# A nanobody against 3-hydroxyacyl-ACP dehydratase

The target is 3-hydroxyacyl-ACP dehydratase from Flavobacteriaceae.

Target sequence: MNLDNFYKIQSRKLVDESSLSVTLQLNDAHIIYTGHFPNHPVLPGVAMFQIIKELSEEHFNTTFFMQHVSRAKFLNLVDPFQNNVLVFQLVFQQEENTLKVKNSTTFANGVSVMQCSLVFRELC

Starting nanobody, numbered sequentially rather than by an antibody scheme: EVQLVESGGGVVQPGGSLRLSCAASGFIFSIYDMSWVRQAPGKGPEWVSYIMVDNSNARYADSVKGRFTISRDNSKNTLYLQMNSLRPEDTALYYCAKPKSVFSPGAVDLSSQGTLVTVSS

Backbone model:
Amino acid sequence: MNLDNFYKIQSRKLVDESSLSVTLQLNDAHIIYTGHFPNHPVLPGVAMFQIIKELSEEHFNTTFFMQHVSRAKFLNLVDPFQNNVLVFQLVFQQEENTLKVKNSTTFANGVSVMQCSLVFRELC
Amino acid sequence: EVQLVESGGGVVQPGGSLRLSCAASGFIFSIYDMSWVRQAPGKGPEWVSYIMVDNSNARYADSVKGRFTISRDNSKNTLYLQMNSLRPEDTALYYCAKPKSVFSPGAVDLSSQGTLVTVSS
């Protein structure tokens, strides 16, 4: 299952054999921001991990299960009314039935938002 | 099953301090941003505070900003709320809250119990 009407991909660039750069625009009109949180809109942290999962699934054309998140560090909260464009720099390491992903996420101007490492398991 | 168990509530005089704890189990705590919500007698639920998956970024309702501090210890699956300079208006049943799923990030799970904080002179 994917996030419903949450973002739109603006561009996708293969940086090298195992690195992907994705620019996307958040839907700042999404109903979530009325309740998360009143007068303090924040992109939920779990949504950022789900976005990375969806970008990885599209790139590899397969379905993953999120097994582990590590080394997560949030440098800036995302208010989509102030900044709705995010750049995900993804570095993949594929092993047997698992995928390791290192993510560096920035705003469009290069200011860092989040860094994390994820482990996905292929569902097959 | 998801379990959120709050503790640390009690009776305290205005100006006092309390530290609430929320013990989490039944899910991978370290990947969920977490919230505190409170409900005063006869009122609807009020969002209090929010923290991302680590301690580097947090948000607070205007009514508690500067007095309350949210934190977490992912190695212990525990969420905390340090409450300082307590006021009678802070009297409420306090709940920790987890996003219900990554597919409905605005929906949250609340425990059925909470921990009661009473601020009275």
């Amino acid at each position: 299952m994917n996030l419903d009407n949450f973002y739109k991909i603006q561009s996708r660039k293969l940086v090298d054999e195992s690195s992907l750069s994705v620019t996307l625009q958040l839907n700042d009109a999404h109903i979530i921001y009325t309740g998360h949180f009143p007068n303090h809109p924040v992109l939920p942290g779990v949504a950022m991990f789900q976005i990375i999962k969806e970008l990885s699934e599209e790139h590899f054309n397969t379905t993953f299960f999120m097994q582990h998140v590590s080394r997560a560090k949030f440098l800036n909260l995302v208010d989509p009314f102030q900044n709705n464009v995010l750049v995900f720099q993804l570095v993949f390491q594929q092993e047997e039935n698992t995928l390791k992903v290192k993510n560096s996420t920035t705003f469009a101007n290069g200011v860092s938002v989040m860094q994390c490492s994820l482990v996905f398991r292929e569902l097959c | 099953e998801v379990q959120l168990v709050e503790s640390g509530g009690g009776v305290v005089q205005p100006g006092g301090s309390l530290r609430l704890s929320c013990a989490a189990s039944g899910f991978i705590f370290s990947i969920y941003d977490m919230s505190w919500v409170r409900q005063a007698p006869g009122k609807g639920p009020e969002w209090v505070s929010y923290i991302m998956v680590d301690n580097s970024n947090a948000r607070y309702a205007d009514s508690v900003k500067g007095r309350f501090t949210i934190s977490r210890d992912n190695s212990k699956n525990t969420l905390y709320l340090q409450m300082n300079s307590l006021r009678p208006e802070d009297t409420a049943l306090y709940y920790c809250a987890k996003p219900k799923s990554v597919f409905s990030p605005g929906a949250v799970d609340l425990s059925s119990q909470g921990t009661l904080v009473t601020v009275s002179s």

Every structure and every effect on binding described here comes from computation, not experiment.

## Around target Gly45 and Val46

The first candidate combines N57S, P99R and F103M. In the starting binder, Asn57 hydrogen-bonds to the backbone of target Phe74 and lies against Phe74 and Leu77. Binder Pro99 rests on target Val46, and binder Phe103 covers the target's Met1, Asn2 and Gln50.

For this binder, the combination is predicted to hinder binding. No reliable pose emerges. A long, charged arginine may suit the nonpolar Val46 poorly, but any of the three mutations could be responsible.

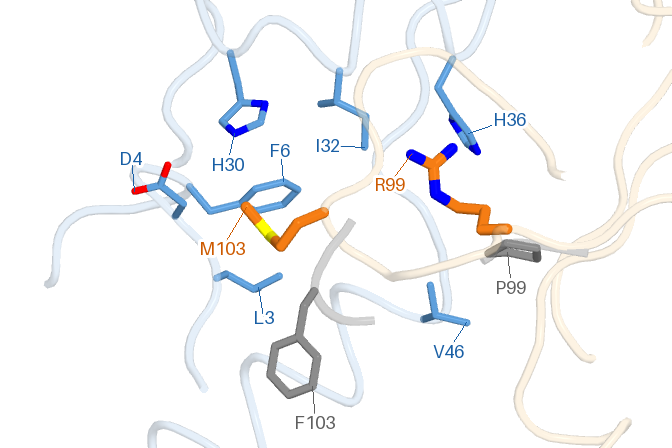
F103M and P99R laid onto the earlier pose near target Leu3, Ile32 and Val46, with old side chains gray, new ones orange and target residues blue. In every panel, a dashed line is a polar contact in that particular model; the text goes by what most predictions agree on, which may be fewer bonds.

The next candidate carries D33S, N57M and F103L. Binder Asp33 touches target Val46 and hydrogen-bonds to the backbone of Gly45 and Val46, while the binder's Asn57 and Phe103 make the contacts just described.

Taken as a whole, this variant is expected to bind less tightly than the current lead, still the starting design. Its placement is uncertain. A carboxylate suits the exposed backbone NH groups at the start of a helix, and a short, neutral serine may be a poor substitute.

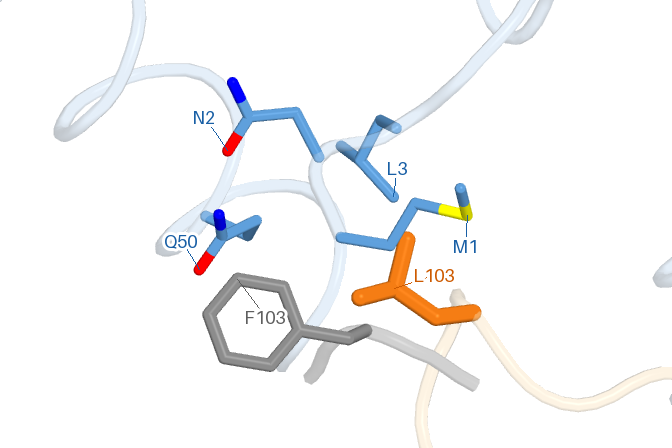
F103L beside target Met1, Asn2, Leu3 and Gln50.

D33F and S101G replace the same aspartate and a binder serine that has no lasting contact with the target.

The variant probably binds worse, according to the prediction, and its contacts cannot be assigned. Phenylalanine cannot accept the aspartate's hydrogen bonds, which would fit both substitutions at position 33, although neither is tested alone.

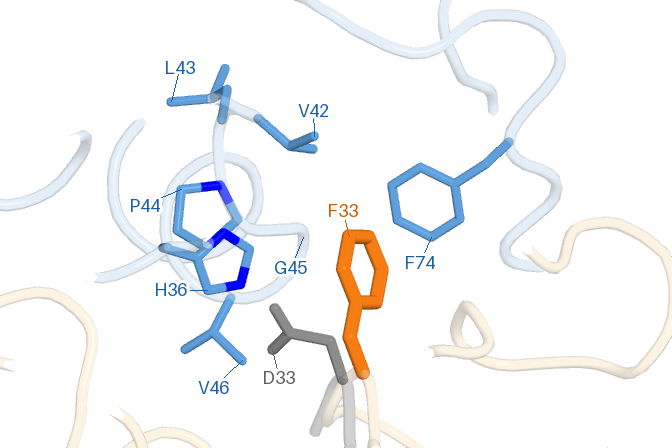
D33F among target His36, Gly45, Val46 and Phe74.

## Around target Ile32, His36 and Phe37

Y50I comes paired with G106A. Binder Tyr50 lies against the target's His36, Phe37 and Val42 and hydrogen-bonds to the backbone of Gly45. Binder Gly106 only grazes target Ile32.

The predicted consequence for complex formation is a loss. No dependable geometry is available, but isoleucine plausibly covers this partly aromatic patch less well than a flat ring does.

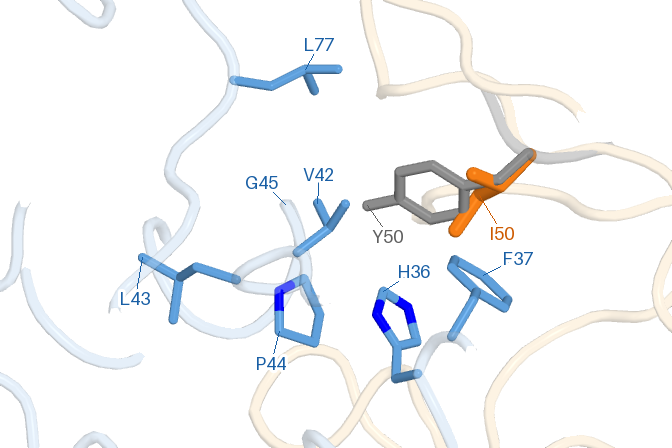
Y50I laid onto the earlier pose, with target His36, Phe37, Val42 and Gly45.

Y50V and G106F alter the same two sites, the ring against target Phe37 and the glycine near target Ile32.

In this binder, the pair is computed to hinder binding, and the starting design remains the lead. The complex is again poorly defined. Both branched aliphatic replacements point toward a need for a ring at position 50, though both candidates also add a side chain at 106, which could be the trouble instead.

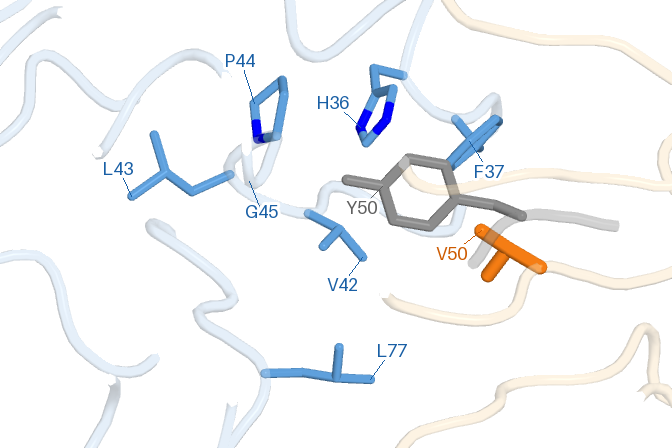
Y50V facing target His36, Phe37, Val42 and Leu77.

V102F and P105N both fall in the binder's third hypervariable loop, CDR3. There Val102 touches target Val46 and Gln50, and Pro105 sits against target Ile32 and Pro44.

On the computed evidence, this variant may well bind as tightly as the current lead, which is retained. With no trustworthy pose, contacts cannot explain why two substantial changes make so little net difference.

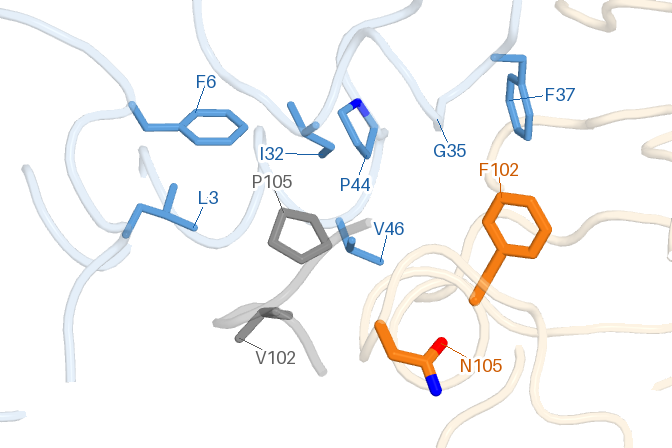
P105N and V102F laid onto the earlier pose near target Leu3, Ile32, Pro44 and Val46.

## Along the target strand from Ala72 to Phe74

The next mutations are V53G and A107L. Binder Val53, in CDR2, presses against target Phe49 and Phe74, whereas binder Ala107 makes no consistent contact.

The variant is predicted to bind better and becomes the current lead. Gly53 only brushes target Phe74, and Leu107 has no steady partner at this stage, but binder Asp54 now lies against target Lys73 and Phe74. Removing the valine side chain may let CDR2 settle closer to the strand. A contribution from the leucine cannot be excluded.

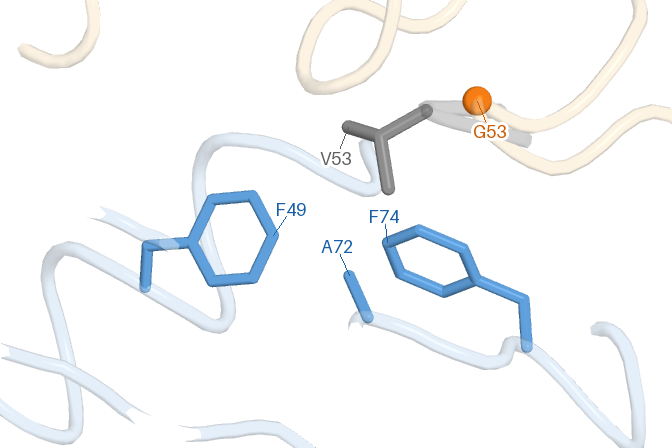
V53G next to target Phe49, Ala72 and Phe74.

On this background come I31L and G53N. Binder Ile31 contacts target Val69, and binder Gly53 lies just within reach of target Phe74.

For complex formation, the computed result is a large loss. The variant cannot be placed with confidence. A side chain at 53 may undo the fit that glycine allows, and leucine may also match Val69 less well.

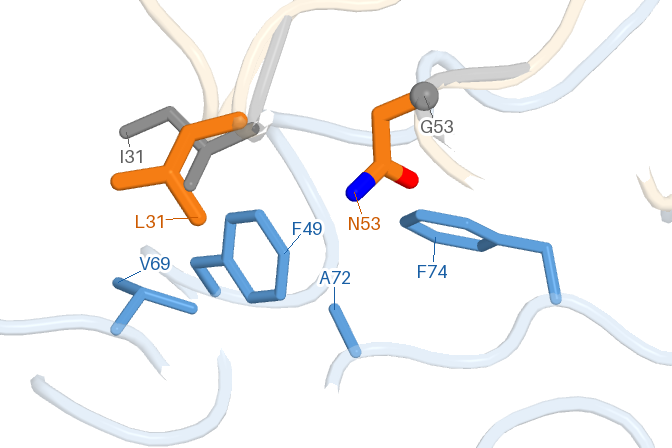
I31L and G53N laid onto the earlier pose, with target Phe49, Val69, Ala72 and Phe74.

D54N, S56P and P105A are introduced together. The binder's Asp54 and Ser56 both hydrogen-bond to the backbone of target Phe74, and Asp54 also leans on Lys73 and Phe74. In the current lead, binder Pro105 meets target Phe6, Ile32, Pro44 and Ala47.

For this binder, the set is predicted to help binding, and all three mutations are carried forward. Asn54 keeps the backbone bond and the Lys73 contact, Pro56 has no regular partner, and Ala105 scarcely reaches Ile32. Elsewhere, binder Asn55 gains a hydrogen bond to the Phe74 backbone, Ile31 reaches target Ala72, and Tyr50 reaches target Leu77. Three other bonds to the target backbone disappear: Asp33 to Val46, Tyr50 to Gly45 and Asn57 to Phe74. Proline may stiffen CDR2 in a useful shape, but this mixed exchange of contacts does not clearly explain the gain.

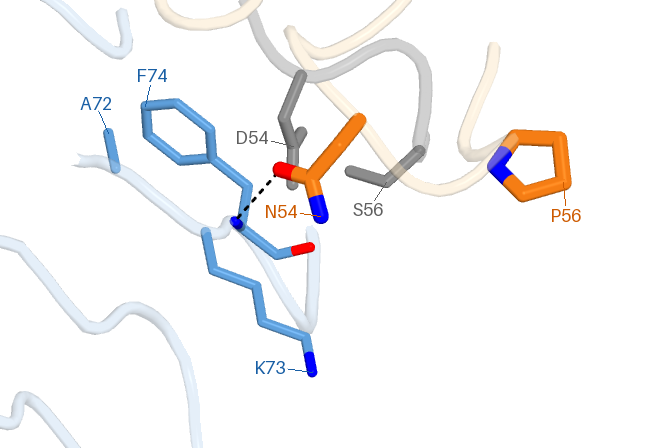
D54N and S56P along target Ala72, Lys73 and Phe74.

G53E and A105Y enlarge two small binder residues, which lightly touch target Phe74 and Ile32, respectively.

Taken as a whole, the variant is expected to bind far less tightly than the current lead. It adopts no convincing pose. Crowding at position 53 is again plausible, and the tyrosine may also be too bulky for its site.

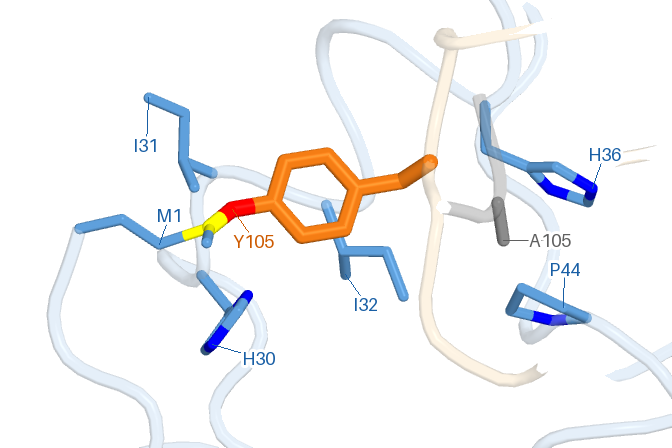
A105Y near target His30, Ile32, His36 and Pro44.

Another candidate combines G53T, N54D and V102I. The binder's Gly53 skims target Phe74, and its Asn54 bonds to that residue's backbone while touching Lys73. Binder Val102 now sits among target Leu3, Val46, Ala47 and Gln50.

This variant probably binds far worse, as modelled, and its contacts are unresolved. Asparagine, glutamate and threonine at 53 have each accompanied a large loss, suggesting that the loop benefits from glycine's size or backbone freedom. The other two mutations may share the blame.

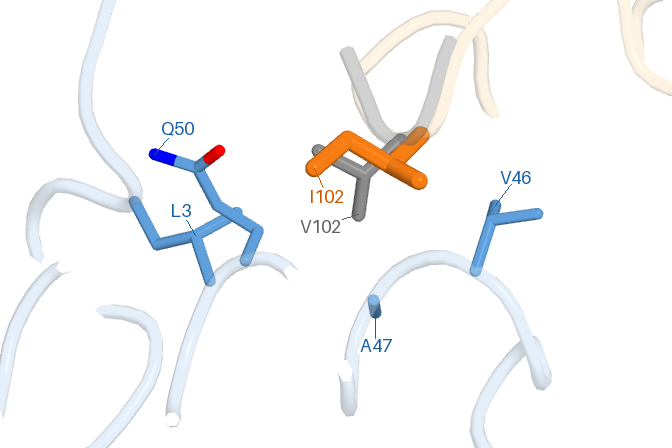
V102I among target Leu3, Val46, Ala47 and Gln50.

## CDR3 and the contacts around target Leu77

S35K, S101P and F103I come next. Binder Ser35 makes marginal contact with target Phe37, and binder Ser101 has no steady partner. The binder's Phe103 spreads over target Met1, Asn2, Leu3 and Gln50.

The predicted consequence for the complex is a large loss, with no reliable structure to interpret. Like methionine and leucine before it, isoleucine may cover the target's N-terminus less well than the ring does. A lysine in a confined site or a proline within CDR3 could also be disruptive.

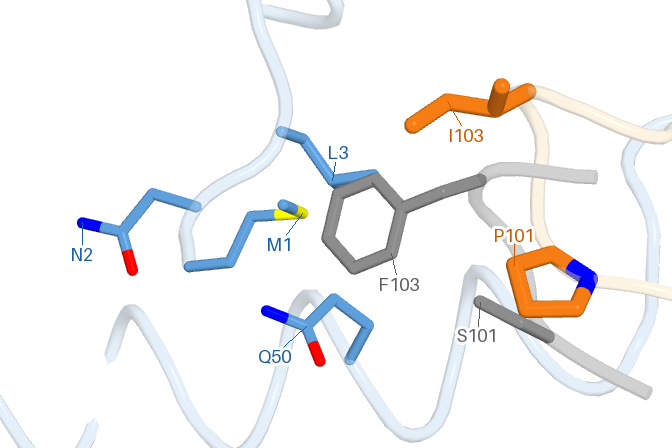
F103I and S101P laid onto the earlier pose beside target Met1, Asn2, Leu3 and Gln50.

M52A, N57L and A58F redistribute bulk around CDR2. Binder Met52 lies on target Phe74 and Leu77. That leucine is also touched by binder Asn57 and, faintly, by binder Ala58.

For this binder, the combination is computed to be binding-neutral, and it is not adopted. Ala52 retains only Phe74, whereas Leu57 extends across target Phe74, Leu75, Asn76 and Leu77. Phe58 remains peripheral. The wider contact at 57 may compensate for what is given up at 52.

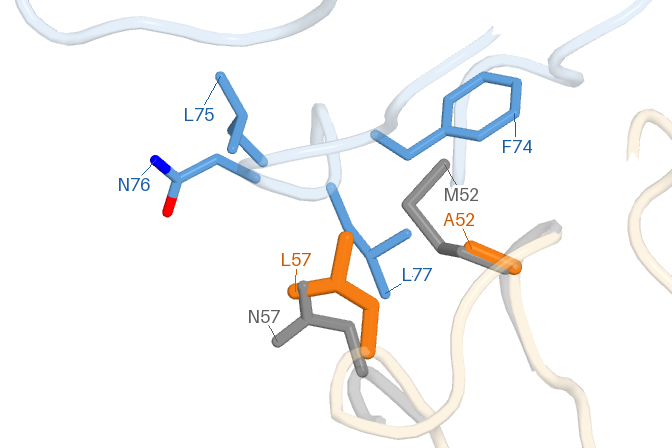
N57L and M52A against target Phe74, Leu75, Asn76 and Leu77.

P99G and S101D return to CDR3, where Pro99 rests on target Val46 and Ser101 lacks a persistent contact.

Together they are expected to leave the nanobody binding far less tightly than the current lead. The pose is uncertain. Glycine would remove both a nonpolar contact and the proline's restraint on the loop, while the new charge at 101 may add a cost of its own.

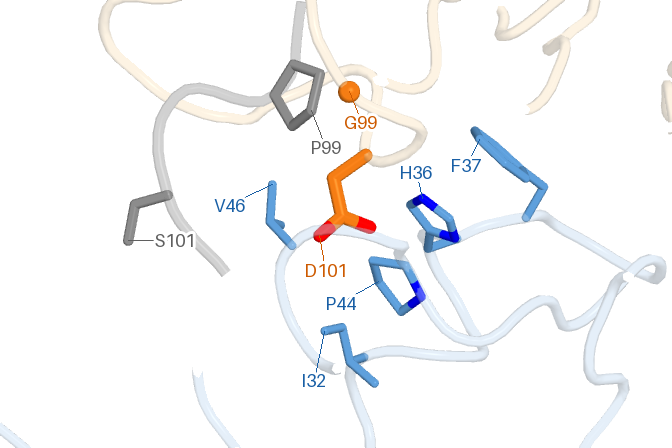
S101D and P99G laid onto the earlier pose near target Ile32, His36, Pro44 and Val46.

M52L is paired with N54D. The binder's methionine spans target Phe74 and Leu77, and its asparagine touches target Lys73 and bonds to the Phe74 backbone.

The variant is predicted to bind far worse. Leu52 keeps both of the methionine's partners, but Asp54 loses the hydrogen bond and nearly all contact with Lys73. The binder also loses the Asn55 bond to target Phe74, the Ile31 contact with target Ala72 and the Tyr50 contact with target Leu77, all gained when Asn54 arrived. This points toward position 54 without isolating it. An amide can donate a hydrogen bond where a carboxylate cannot, and since earlier leads accommodate Asp54, that difference may matter chiefly in the loop containing Pro56.

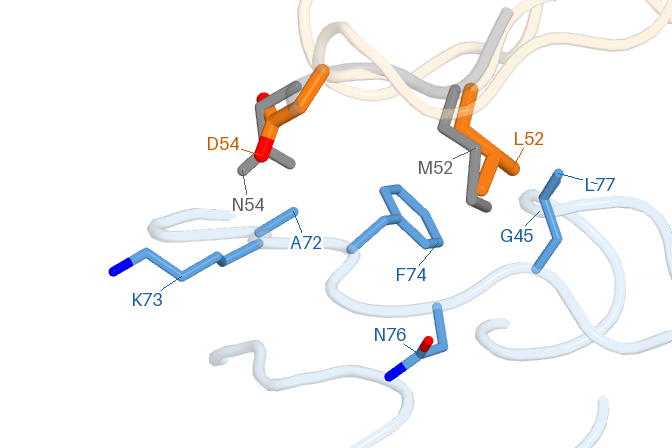
M52L and N54D with target Ala72, Lys73, Phe74 and Leu77.

M52F and P99W put aromatic rings in place of the binder's methionine on target Phe74 and Leu77 and its proline on target Val46.

The modelled effect on complex formation is a large loss. No clear binding arrangement is found. Either ring may be too large, and the losses with arginine, glycine and tryptophan at 99 suggest that proline's particular shape matters there.

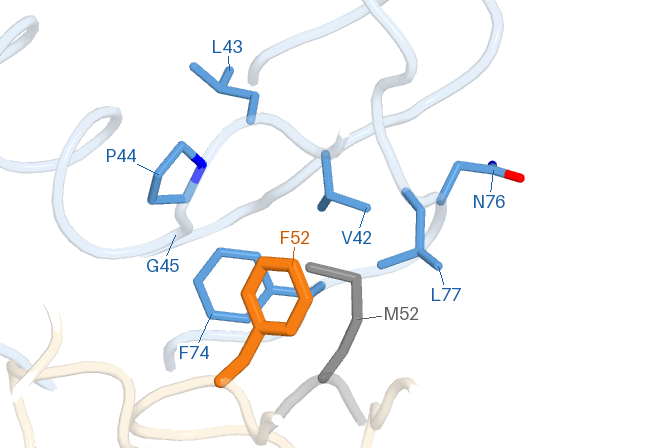
M52F near target Val42, Gly45, Phe74 and Leu77.

Y50F is combined with A58T. In the current lead, binder Tyr50 contacts target His36, Phe37, Val42 and Leu77, while binder Ala58 just reaches Leu77.

For this binder, the pair is predicted to help binding greatly, and the candidate becomes the lead. Phe50 keeps the same partners and Thr58 stays marginal. Binder Asn54 gains contact with target Phe74, and binder Asn57 with target Asn76. Because the tyrosine had already lost its bond to target Gly45, removing the hydroxyl may avoid burying an unpaired polar group while preserving the ring that isoleucine and valine lack. Threonine, which favors strands, may also steady the binder, and the two effects cannot be separated.

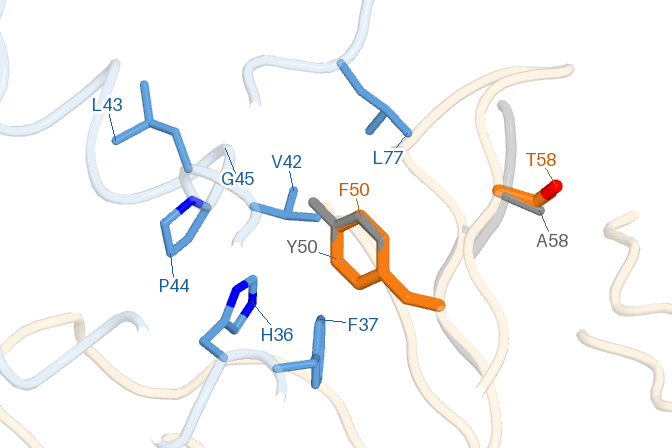
Y50F and A58T with target His36, Phe37, Val42 and Leu77.

## The interface as a whole

The best design overall carries Y50F, V53G, D54N, S56P, A58T, P105A and A107L. It is predicted to bind far better than the starting nanobody, and its interface is modelled with confidence.

Final sequence: EVQLVESGGGVVQPGGSLRLSCAASGFIFSIYDMSWVRQAPGKGPEWVSFIMGNNPNTRYADSVKGRFTISRDNSKNTLYLQMNSLRPEDTALYYCAKPKSVFSAGLVDLSSQGTLVTVSS

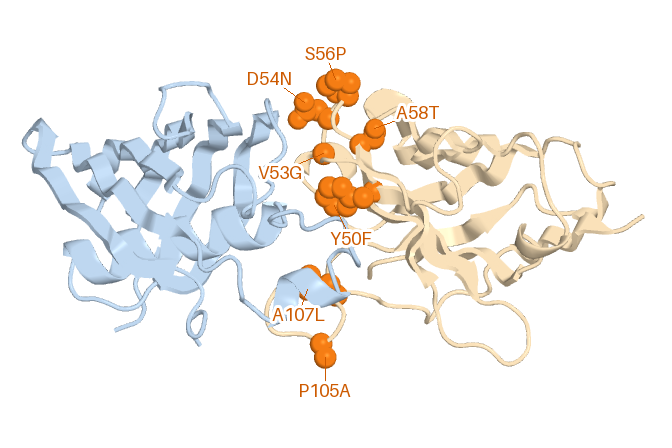
The whole final complex, with the target pale blue, the binder pale orange and the side chains that differ from the start as orange spheres.

The predictions favor a largely nonpolar interface anchored by hydrogen bonds to the target backbone. Binder position 50 is best served by an aromatic ring, here phenylalanine, against target His36, Phe37, Val42 and Leu77. Nearby, binder Trp47 meets target Phe37 and His40, and binder Asp62 and the Tyr60 backbone bond to His40, although these positions are never varied. Binder Asp33 supplies an acceptor for the target's Gly45 backbone.

Along the target strand, the favored CDR2 has a flexible, nonpolar methionine at 52, glycine at 53, a neutral amide at 54 and proline at 56, with binder Ile31 covering target Val69 and Ala72. In CDR3, compact Pro99 and Val102 meet target Val46, aromatic Phe103 covers the target's N-terminus, and Leu107 ultimately rests on target Ile32 and His36.

The predictions disfavor branched aliphatic residues at binder position 50, a side chain at 53, a return to aspartate at 54 in the remodelled loop, and replacement of Asp33, Pro99 or Phe103. Since every candidate carries several mutations, each of these preferences is an inference from combinations.